# Nanobody design against a bacterial ABM domain-containing protein

The surface this nanobody covers on its target, a bacterial ABM domain-containing protein, combines the exposed edge of a β-strand, the loop leading into it and parts of the neighboring helices. All structures and binding outcomes here are computational predictions, not experimental measurements.

Target sequence: MSGVTLTGTLTCATTGEAALVRRLLPAHIAASRAEPGCLRFDVTPRACGRVWDVSEEFTCADAFDAHQRRTQASLWGSATAHITRAFTRSEGPAG

Starting nanobody sequence: QVQLQESGGGLVQAGGSLRLSCAASGTISRIYATGWYRQAPGKERELVASIFRSGKTIYADSVKGRFTISRDNAKNTVYLQMNSLKPEDTAVYYCAVTKLGPGNPYTFKRYWGQGTQVTVSS

Here is the predicted structure of the unmutated complex.
Amino acid sequence: MSGVTLTGTLTCATTGEAALVRRLLPAHIAASRAEPGCLRFDVTPRACGRVWDVSEEFTCADAFDAHQRRTQASLWGSATAHITRAFTRSEGPAG
Amino acid sequence: QVQLQESGGGLVQAGGSLRLSCAASGTISRIYATGWYRQAPGKERELVASIFRSGKTIYADSVKGRFTISRDNAKNTVYLQMNSLKPEDTAVYYCAVTKLGPGNPYTFKRYWGQGTQVTVSS
Repeated sequence: MSGVTLTGTLTCATTGEAALVRRLLPAHIAASRAEPGCLRFDVTPRACGRVWDVSEEFTCADAFDAHQRRTQASLWGSATAHITRAFTRSEGPAG
Repeated sequence: QVQLQESGGGLVQAGGSLRLSCAASGTISRIYATGWYRQAPGKERELVASIFRSGKTIYADSVKGRFTISRDNAKNTVYLQMNSLKPEDTAVYYCAVTKLGPGNPYTFKRYWGQGTQVTVSS
């Protein structure tokens, strides 16, 4: 099965949005890294404090889809849903 | 593109109520969430309430129990009922929609209305 990679940016419009991301992100990262099929889950702030670089990799589409469902149902998913995202999904050999 | 028209703002005494409306027109496909934000003078814009495509709602702690967000899908309109208004609720209130990218559900783009003034006098 082909692995799934998601990369891009999360961009906050305000310091309040950035503070929300900083507050909720650690639990979201920990939960994501614990999911079956998660190979990599990195969300790293840029120096400006308003933009995060996102790099995710999952063993297969089913694992990625399960991650998406959990994320959408989570506090992270609800609370940050208005925050601008520019992500690209790619498929390739499972790592 | 999507166009958002806010209405229902105005001047009200503390303890009063207002209902804001946000009517969406134009390209309204792929709307994932609609939210109300506010910006008081000298402050950054902050989220007040949001309603998702699923019907789930979220509220800022400062307005919980006083404000209610709701949606009328037939009219493509989202409402914010604001009760027990306080002077600190004075702000320009903005409607915003979050749309998913065409063919790319992992991209979120936010579109803003022009805002409506709410002034709460003591």

Numbering runs sequentially along each chain and follows no antibody scheme. In the starting model, the binder's CDR3 lies along the target strand at R85 and F87, while CDR2 meets target S78 and A81. Several binder side chains surround target H82, and framework E44 reaches target T14, T15 and R50. Each variant is made from, and compared with, the incumbent, the best design so far.

## 1. F52->R

Binder F52, in CDR2, rests against target S78 and A81. Our model suggests that F52->R enhances recognition of the target, and this variant becomes the incumbent.

The arginine keeps the A81 contact and forms hydrogen bonds with target S78 and the backbone of Q72. Binder K56 and I58 also gain contacts with S78 and A79, respectively. This helical patch offers exposed oxygens, which probably suit a long hydrogen-bond donor better than a phenyl ring.

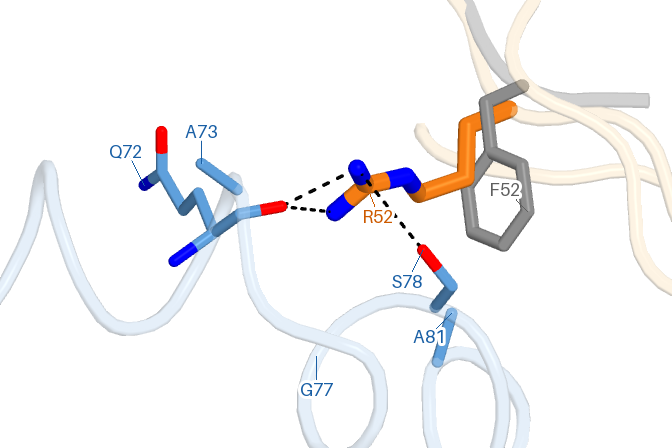
F52->R beside target Q72, S78 and A81, with the old side chain gray, the new one orange and target residues blue. The close-ups each come from a single predicted structure, whose polar contacts are dashed; some don't hold up in repeat predictions, and the text doesn't count them.

## 2. F108->M

In CDR3, binder F108 touches target A81 and R85, and its backbone hydrogen-bonds to that of R85. If we introduce F108->M, we see much looser predicted binding, so F108 stays.

Methionine preserves the interactions with R85 but loses A81, and binder Y106 loses touch with target Q68. The ring's reach across to A81 may be what methionine fails to replace.

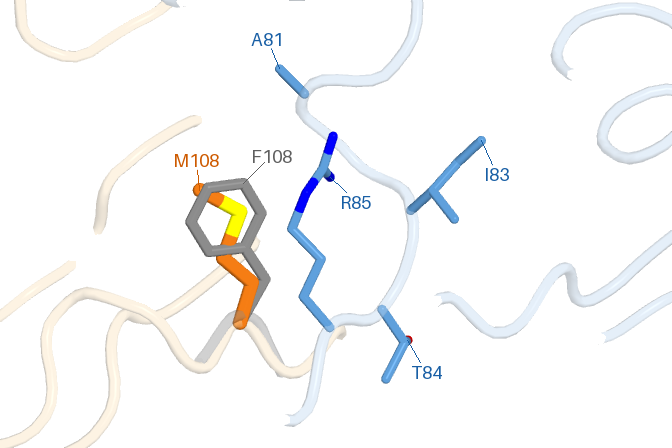
F108->M with target A81, I83, T84 and R85.

## 3. Y106->K

Binder Y106, also in CDR3, nestles among target L6, F64, Q68, F87 and R89, and hydrogen-bonds to R89. Introduce Y106->K and the result is a steep decline in computed binding. The edit is dropped.

The model cannot place this variant reliably, so its contacts are unknown. Lysine would bring a thin, positively charged chain into a largely hydrophobic pocket beside an arginine, plausibly a poor trade for a ring.

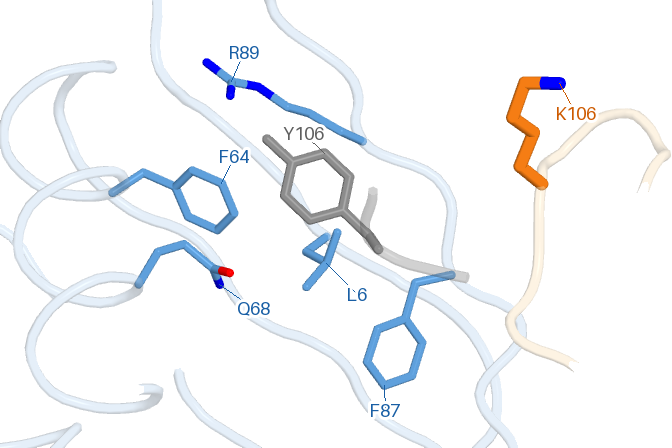
Y106->K with target L6, F64, Q68, F87 and R89.

## 4. F108->G

This edit removes the binder side chain that spans target A81 and R85. With F108->G, predicted binding comes out far weaker than for the incumbent, which stands.

No dependable complex emerges. Glycine can in principle still make the backbone bond to R85, but it offers no side-chain packing and may loosen CDR3.

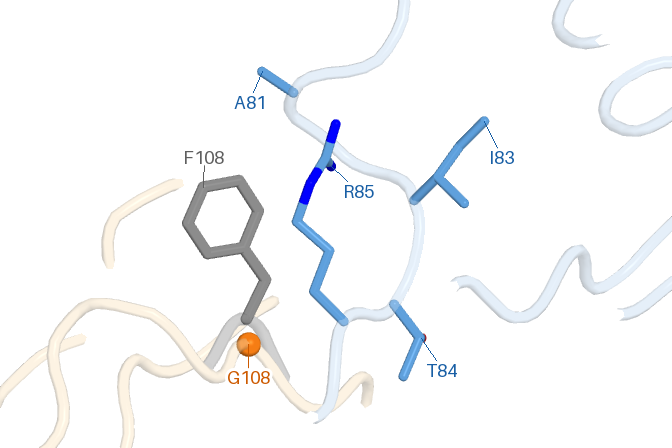
F108->G near target A81 and R85.

## 5. F108->I

Here a branched aliphatic chain replaces the binder ring that touches target A81 and R85. The F108->I variant is predicted to bind much worse and is set aside.

Isoleucine keeps both the backbone bond and the side-chain contact with R85, but misses A81 as methionine does. Hydrophobicity alone appears insufficient at this position.

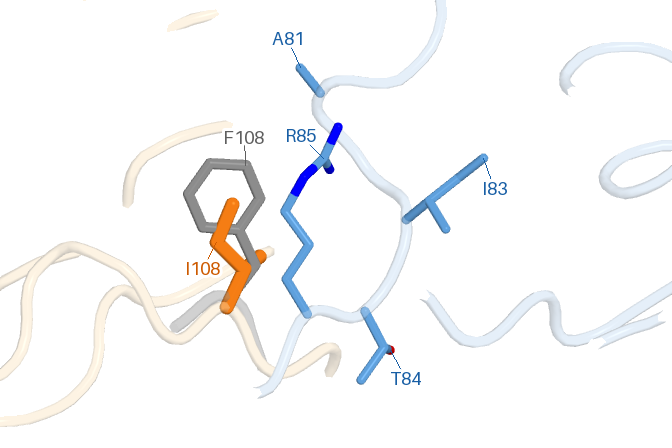
F108->I alongside target A81, T84 and R85.

## 6. G35->D

Binder G35, in CDR1, has no consistent contact with the target. The computed effect of G35->D on binding, judged against the incumbent, is a large reduction, and glycine is retained.

The variant's position on the target is uncertain, so contacts offer no explanation. G35 lies near target H82, and there may be too little room for a side chain, especially a charged one.

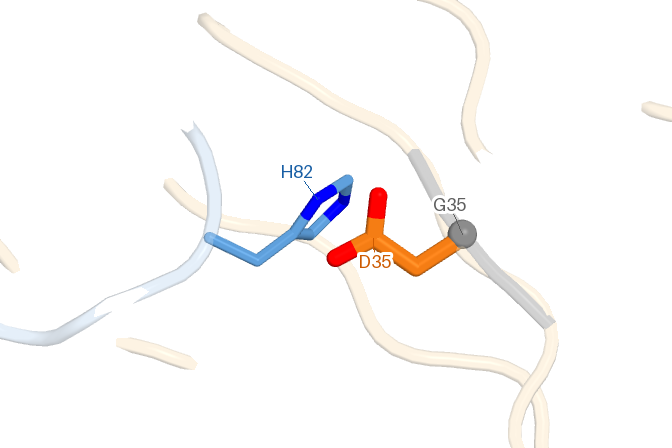
G35->D near target H82.

## 7. R110->Y

Binder R110, in CDR3, forms a salt bridge with target E17, leans against H82 and hydrogen-bonds to the H82 backbone. Our model suggests that R110->Y severely hinders recognition, so the incumbent is unchanged.

The binding arrangement is unresolved. Tyrosine could contact a histidine and donate a hydrogen bond, but it has no charge to pair with E17, which likely matters.

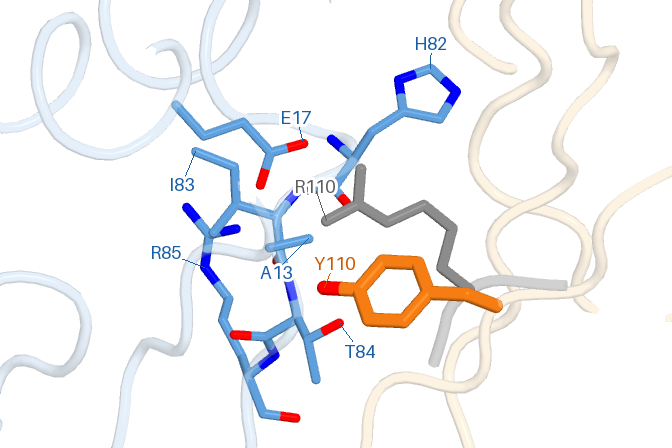
R110->Y with target E17, H82 and their neighbors.

## 8. G35->R

This edit puts a long, positive side chain at binder G35, which makes no steady target contact. With G35->R introduced, the model shows far looser binding, and the edit is discarded.

Again there is no trustworthy pose. Since opposite charges fare similarly, crowding or disturbance of the nanobody's own structure seems a likelier cause than the sign of the charge.

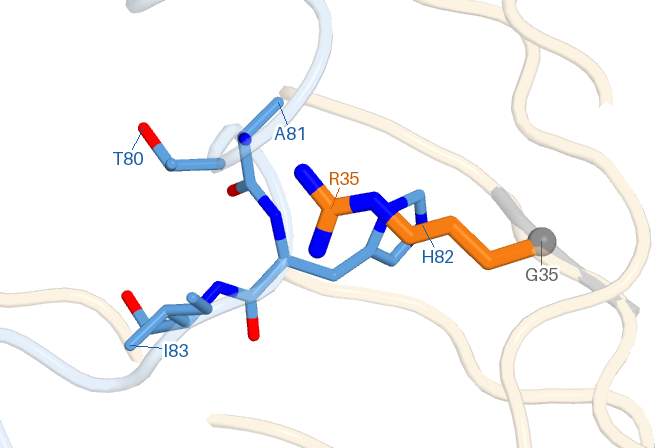
G35->R with target T80, A81, H82 and I83.

## 9. R110->L

Leucine takes the place of the binder arginine that links target E17 and H82. Introduce R110->L and predicted binding falls sharply, so R110 remains.

The model settles on no convincing complex. Leucine's side chain can form neither the salt bridge nor the hydrogen bond. Together with the tyrosine result, this suggests that the site needs a charged donor more than bulk.

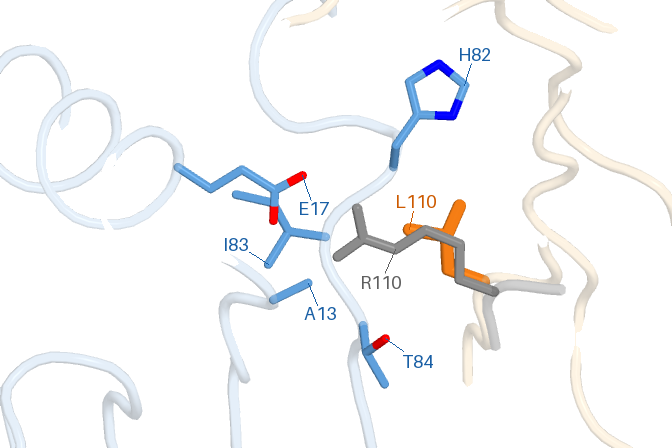
R110->L with target A13, E17 and H82.

## 10. N104->L

Binder N104, in CDR3, hydrogen-bonds to the backbone of target F87. With N104->L, expected binding comes out much weaker than for the incumbent, and asparagine is kept.

This variant cannot be positioned with confidence. Leucine is similar in size but lacks the amide, so the likely cost is a bond to the strand edge, perhaps along with support for the loop's shape.

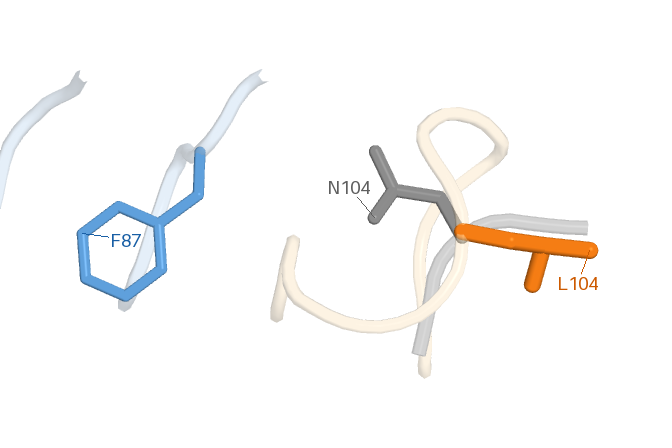
N104->L beside target F87.

## 11. K56->R

In the incumbent, CDR2 residue K56 touches target S78 and hydrogen-bonds to both S78 and the backbone of A73. The K56->R variant is predicted to bind about the same, and it is not carried forward.

Arginine touches A73 without those hydrogen bonds, while binder L47 gains a contact with target H82. Either the changes offset each other or the lysine's bonds contribute little.

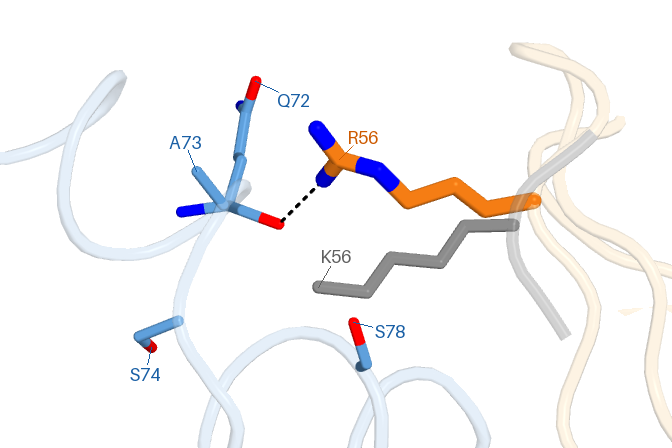
K56->R with target Q72, A73, S74 and S78.

## 12. F108->L

Leucine now replaces binder F108 and its ring against target A81 and R85. The modeled effect of F108->L on binding is a clear reduction, though a milder one than with methionine or isoleucine. F108 stays.

Leucine holds R85 but loses A81. Elsewhere, binder R52 gains packing against target Q72, and Y106 loses Q68. Leucine branches at the same carbon as phenylalanine and may mimic it better, but the contacts do not clearly explain the smaller penalty.

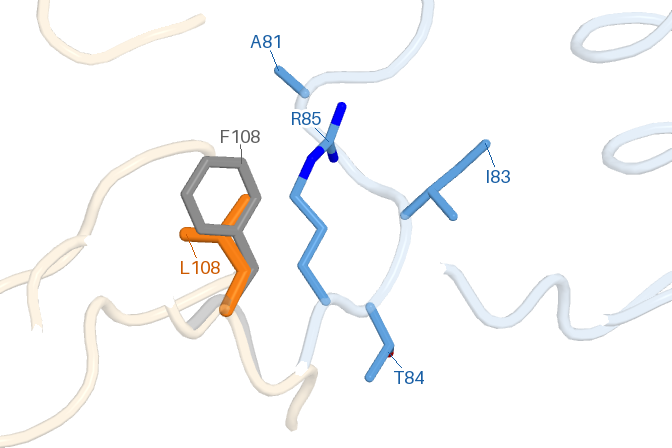
F108->L with target A81, I83 and R85.

## 13. F108->R

This edit swaps the binder ring touching target A81 and R85 for a long, positive side chain. Our model suggests that F108->R enhances recognition. The variant, carrying both R52 and R108, becomes the incumbent.

Arginine keeps the packing and backbone bond with R85 and adds a hydrogen bond to the A81 backbone. That bond may outweigh the like charge of nearby R85, and engaging A81 sets phenylalanine and arginine apart from the aliphatic replacements.

Binder E44 and Y106 also gain hydrogen bonds to the backbones of target G16 and F87, respectively. Packing is lost between binder Y32 and target A81, K56 and S78, and Y106 and Q68. Losing Q68 is therefore unlikely by itself to explain the earlier declines.

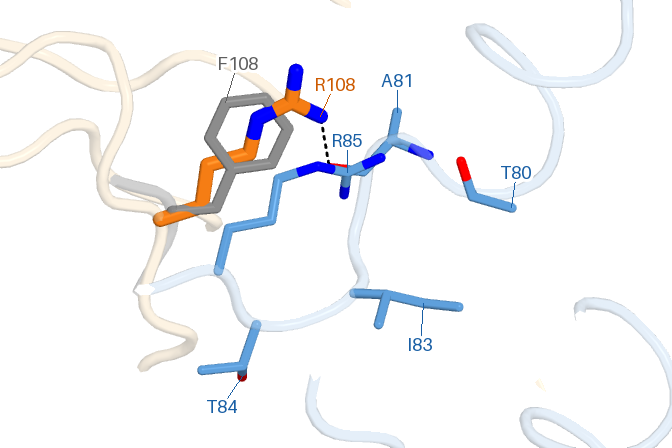
F108->R with target T80, A81, I83, T84 and R85.

## 14. Y32->P

Binder Y32, in CDR1, now only grazes target Q72 and A81. If we introduce Y32->P, we see looser predicted binding, so tyrosine is retained.

Proline still brushes A81, but contacts shift elsewhere. Binder A33 gains target A81, Y37 bonds to E17, and R52 trades its backbone bond from Q72 to S78. Binder E44 loses its bond to G16, and I58 loses S78. Proline may reshape CDR1 and thereby alter how the whole nanobody sits.

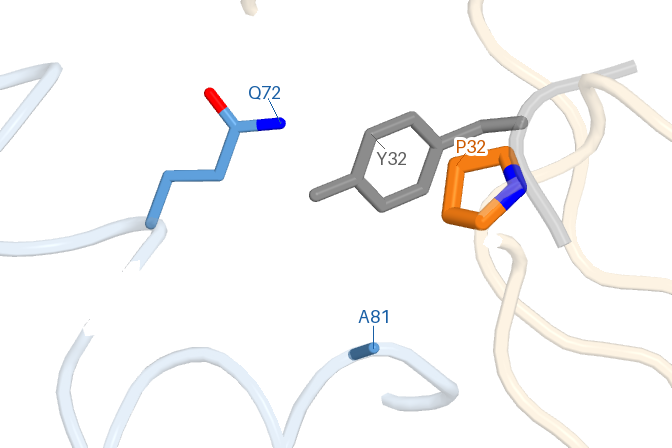
Y32->P with target Q72 and A81.

## 15. T98->I

Binder T98, near the base of CDR3, lies against target H82. Introduce T98->I and computed binding declines. The incumbent holds.

Isoleucine still touches H82, but binder R110 loses its packing there and E44 loses its bond to target G16. The larger, nonpolar side chain may disturb the close fit around the histidine.

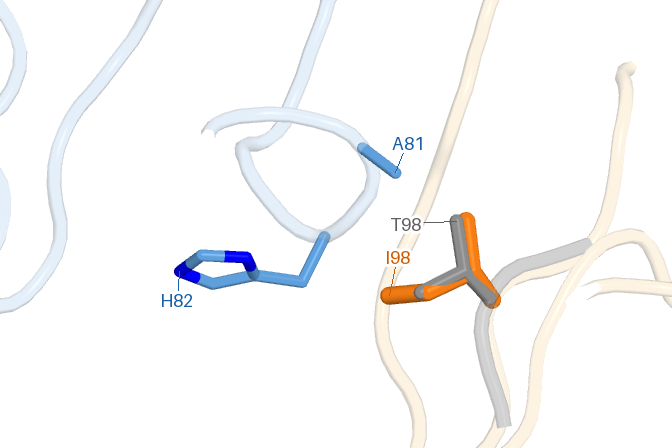
T98->I with target A81 and H82.

## 16. T98->S

This edit removes a methyl group from binder T98, next to target H82, and keeps the hydroxyl. With T98->S, predicted binding comes out weaker than for the incumbent, so threonine stays.

Serine still contacts H82, and the contacts do not explain the decline. Threonine's methyl may improve the fit or steady the binder's strand.

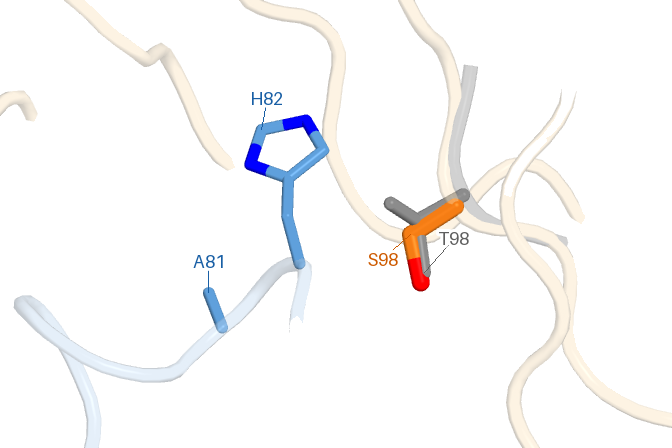
T98->S beside target A81 and H82.

## 17. Y106->F

In the incumbent, binder Y106 sits among target L6, F64, F87 and R89, with hydrogen bonds to R89 and, backbone to backbone, to F87. The Y106->F variant is expected to bind about equally well and is not adopted.

Phenylalanine keeps the packing and the backbone bond, losing only the hydrogen bond to R89. Given the lysine result, the ring appears to matter much more than the hydroxyl.

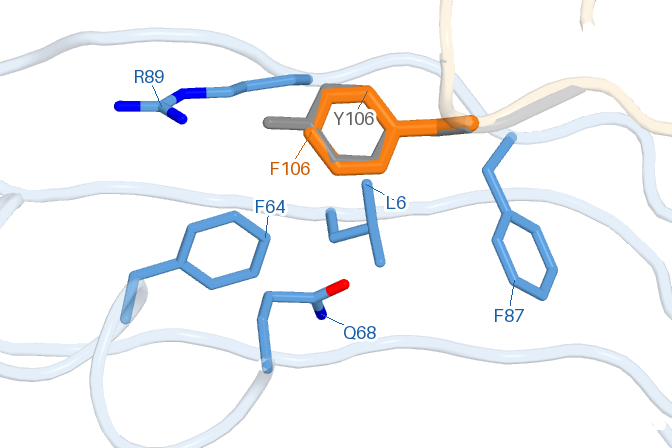
Y106->F among target L6, F64, Q68, F87 and R89.

## 18. T98->P

Proline replaces the binder threonine that rests against target H82. The predicted effect of T98->P on binding is a large reduction, and the edit is rejected.

No reliable pose is found. Proline removes a backbone NH and restricts the chain, which could distort the base of CDR3.

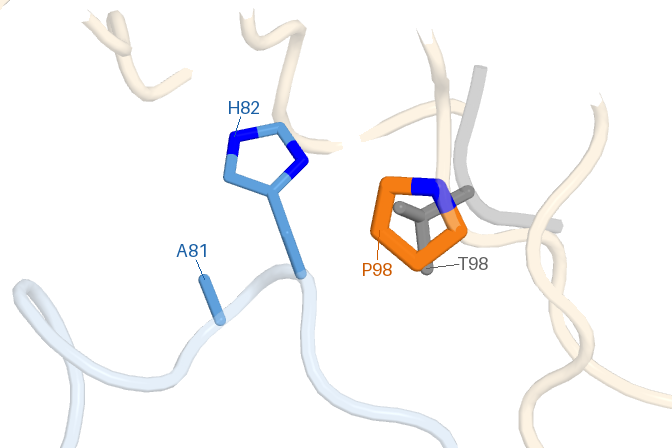
T98->P near target A81 and H82.

## The final design and what the target wants

The best design is variant 13, which carries F52->R and F108->R. Its interface is modeled with confidence, and its predicted binding is far better than that of the starting nanobody.

Final sequence: QVQLQESGGGLVQAGGSLRLSCAASGTISRIYATGWYRQAPGKERELVASIRRSGKTIYADSVKGRFTISRDNAKNTVYLQMNSLKPEDTAVYYCAVTKLGPGNPYTRKRYWGQGTQVTVSS

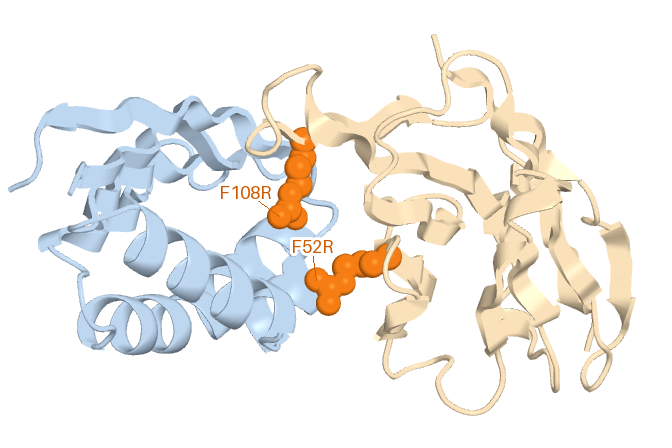
The final complex, with the target pale blue, the binder pale orange and side chains that differ from the start shown as orange spheres.

Along the target's strand, the predictions favor a CDR3 that hydrogen-bonds to the backbone of R85 and F87. They favor asparagine over leucine at binder 104, and an aromatic ring at 106, tyrosine or phenylalanine, for the pocket formed by target L6, F64, F87 and R89. Binder 108 does best when it engages both A81 and R85, with arginine ahead of phenylalanine despite the neighboring positive charge.

Around target H82, the predictions favor arginine at binder 110 to pair with E17, threonine at 98 and glycine at 35. On the helical patch at Q72 and S78, they favor a long donor, arginine, at binder 52, while 56 accepts lysine or arginine. Binder Y37, E44 and I58 also contact the target, but their preferences are untested.

The predictions argue against aliphatic residues or glycine at binder 108, lysine at 106, uncharged replacements at 110, charged side chains at 35, and proline at 32 or 98.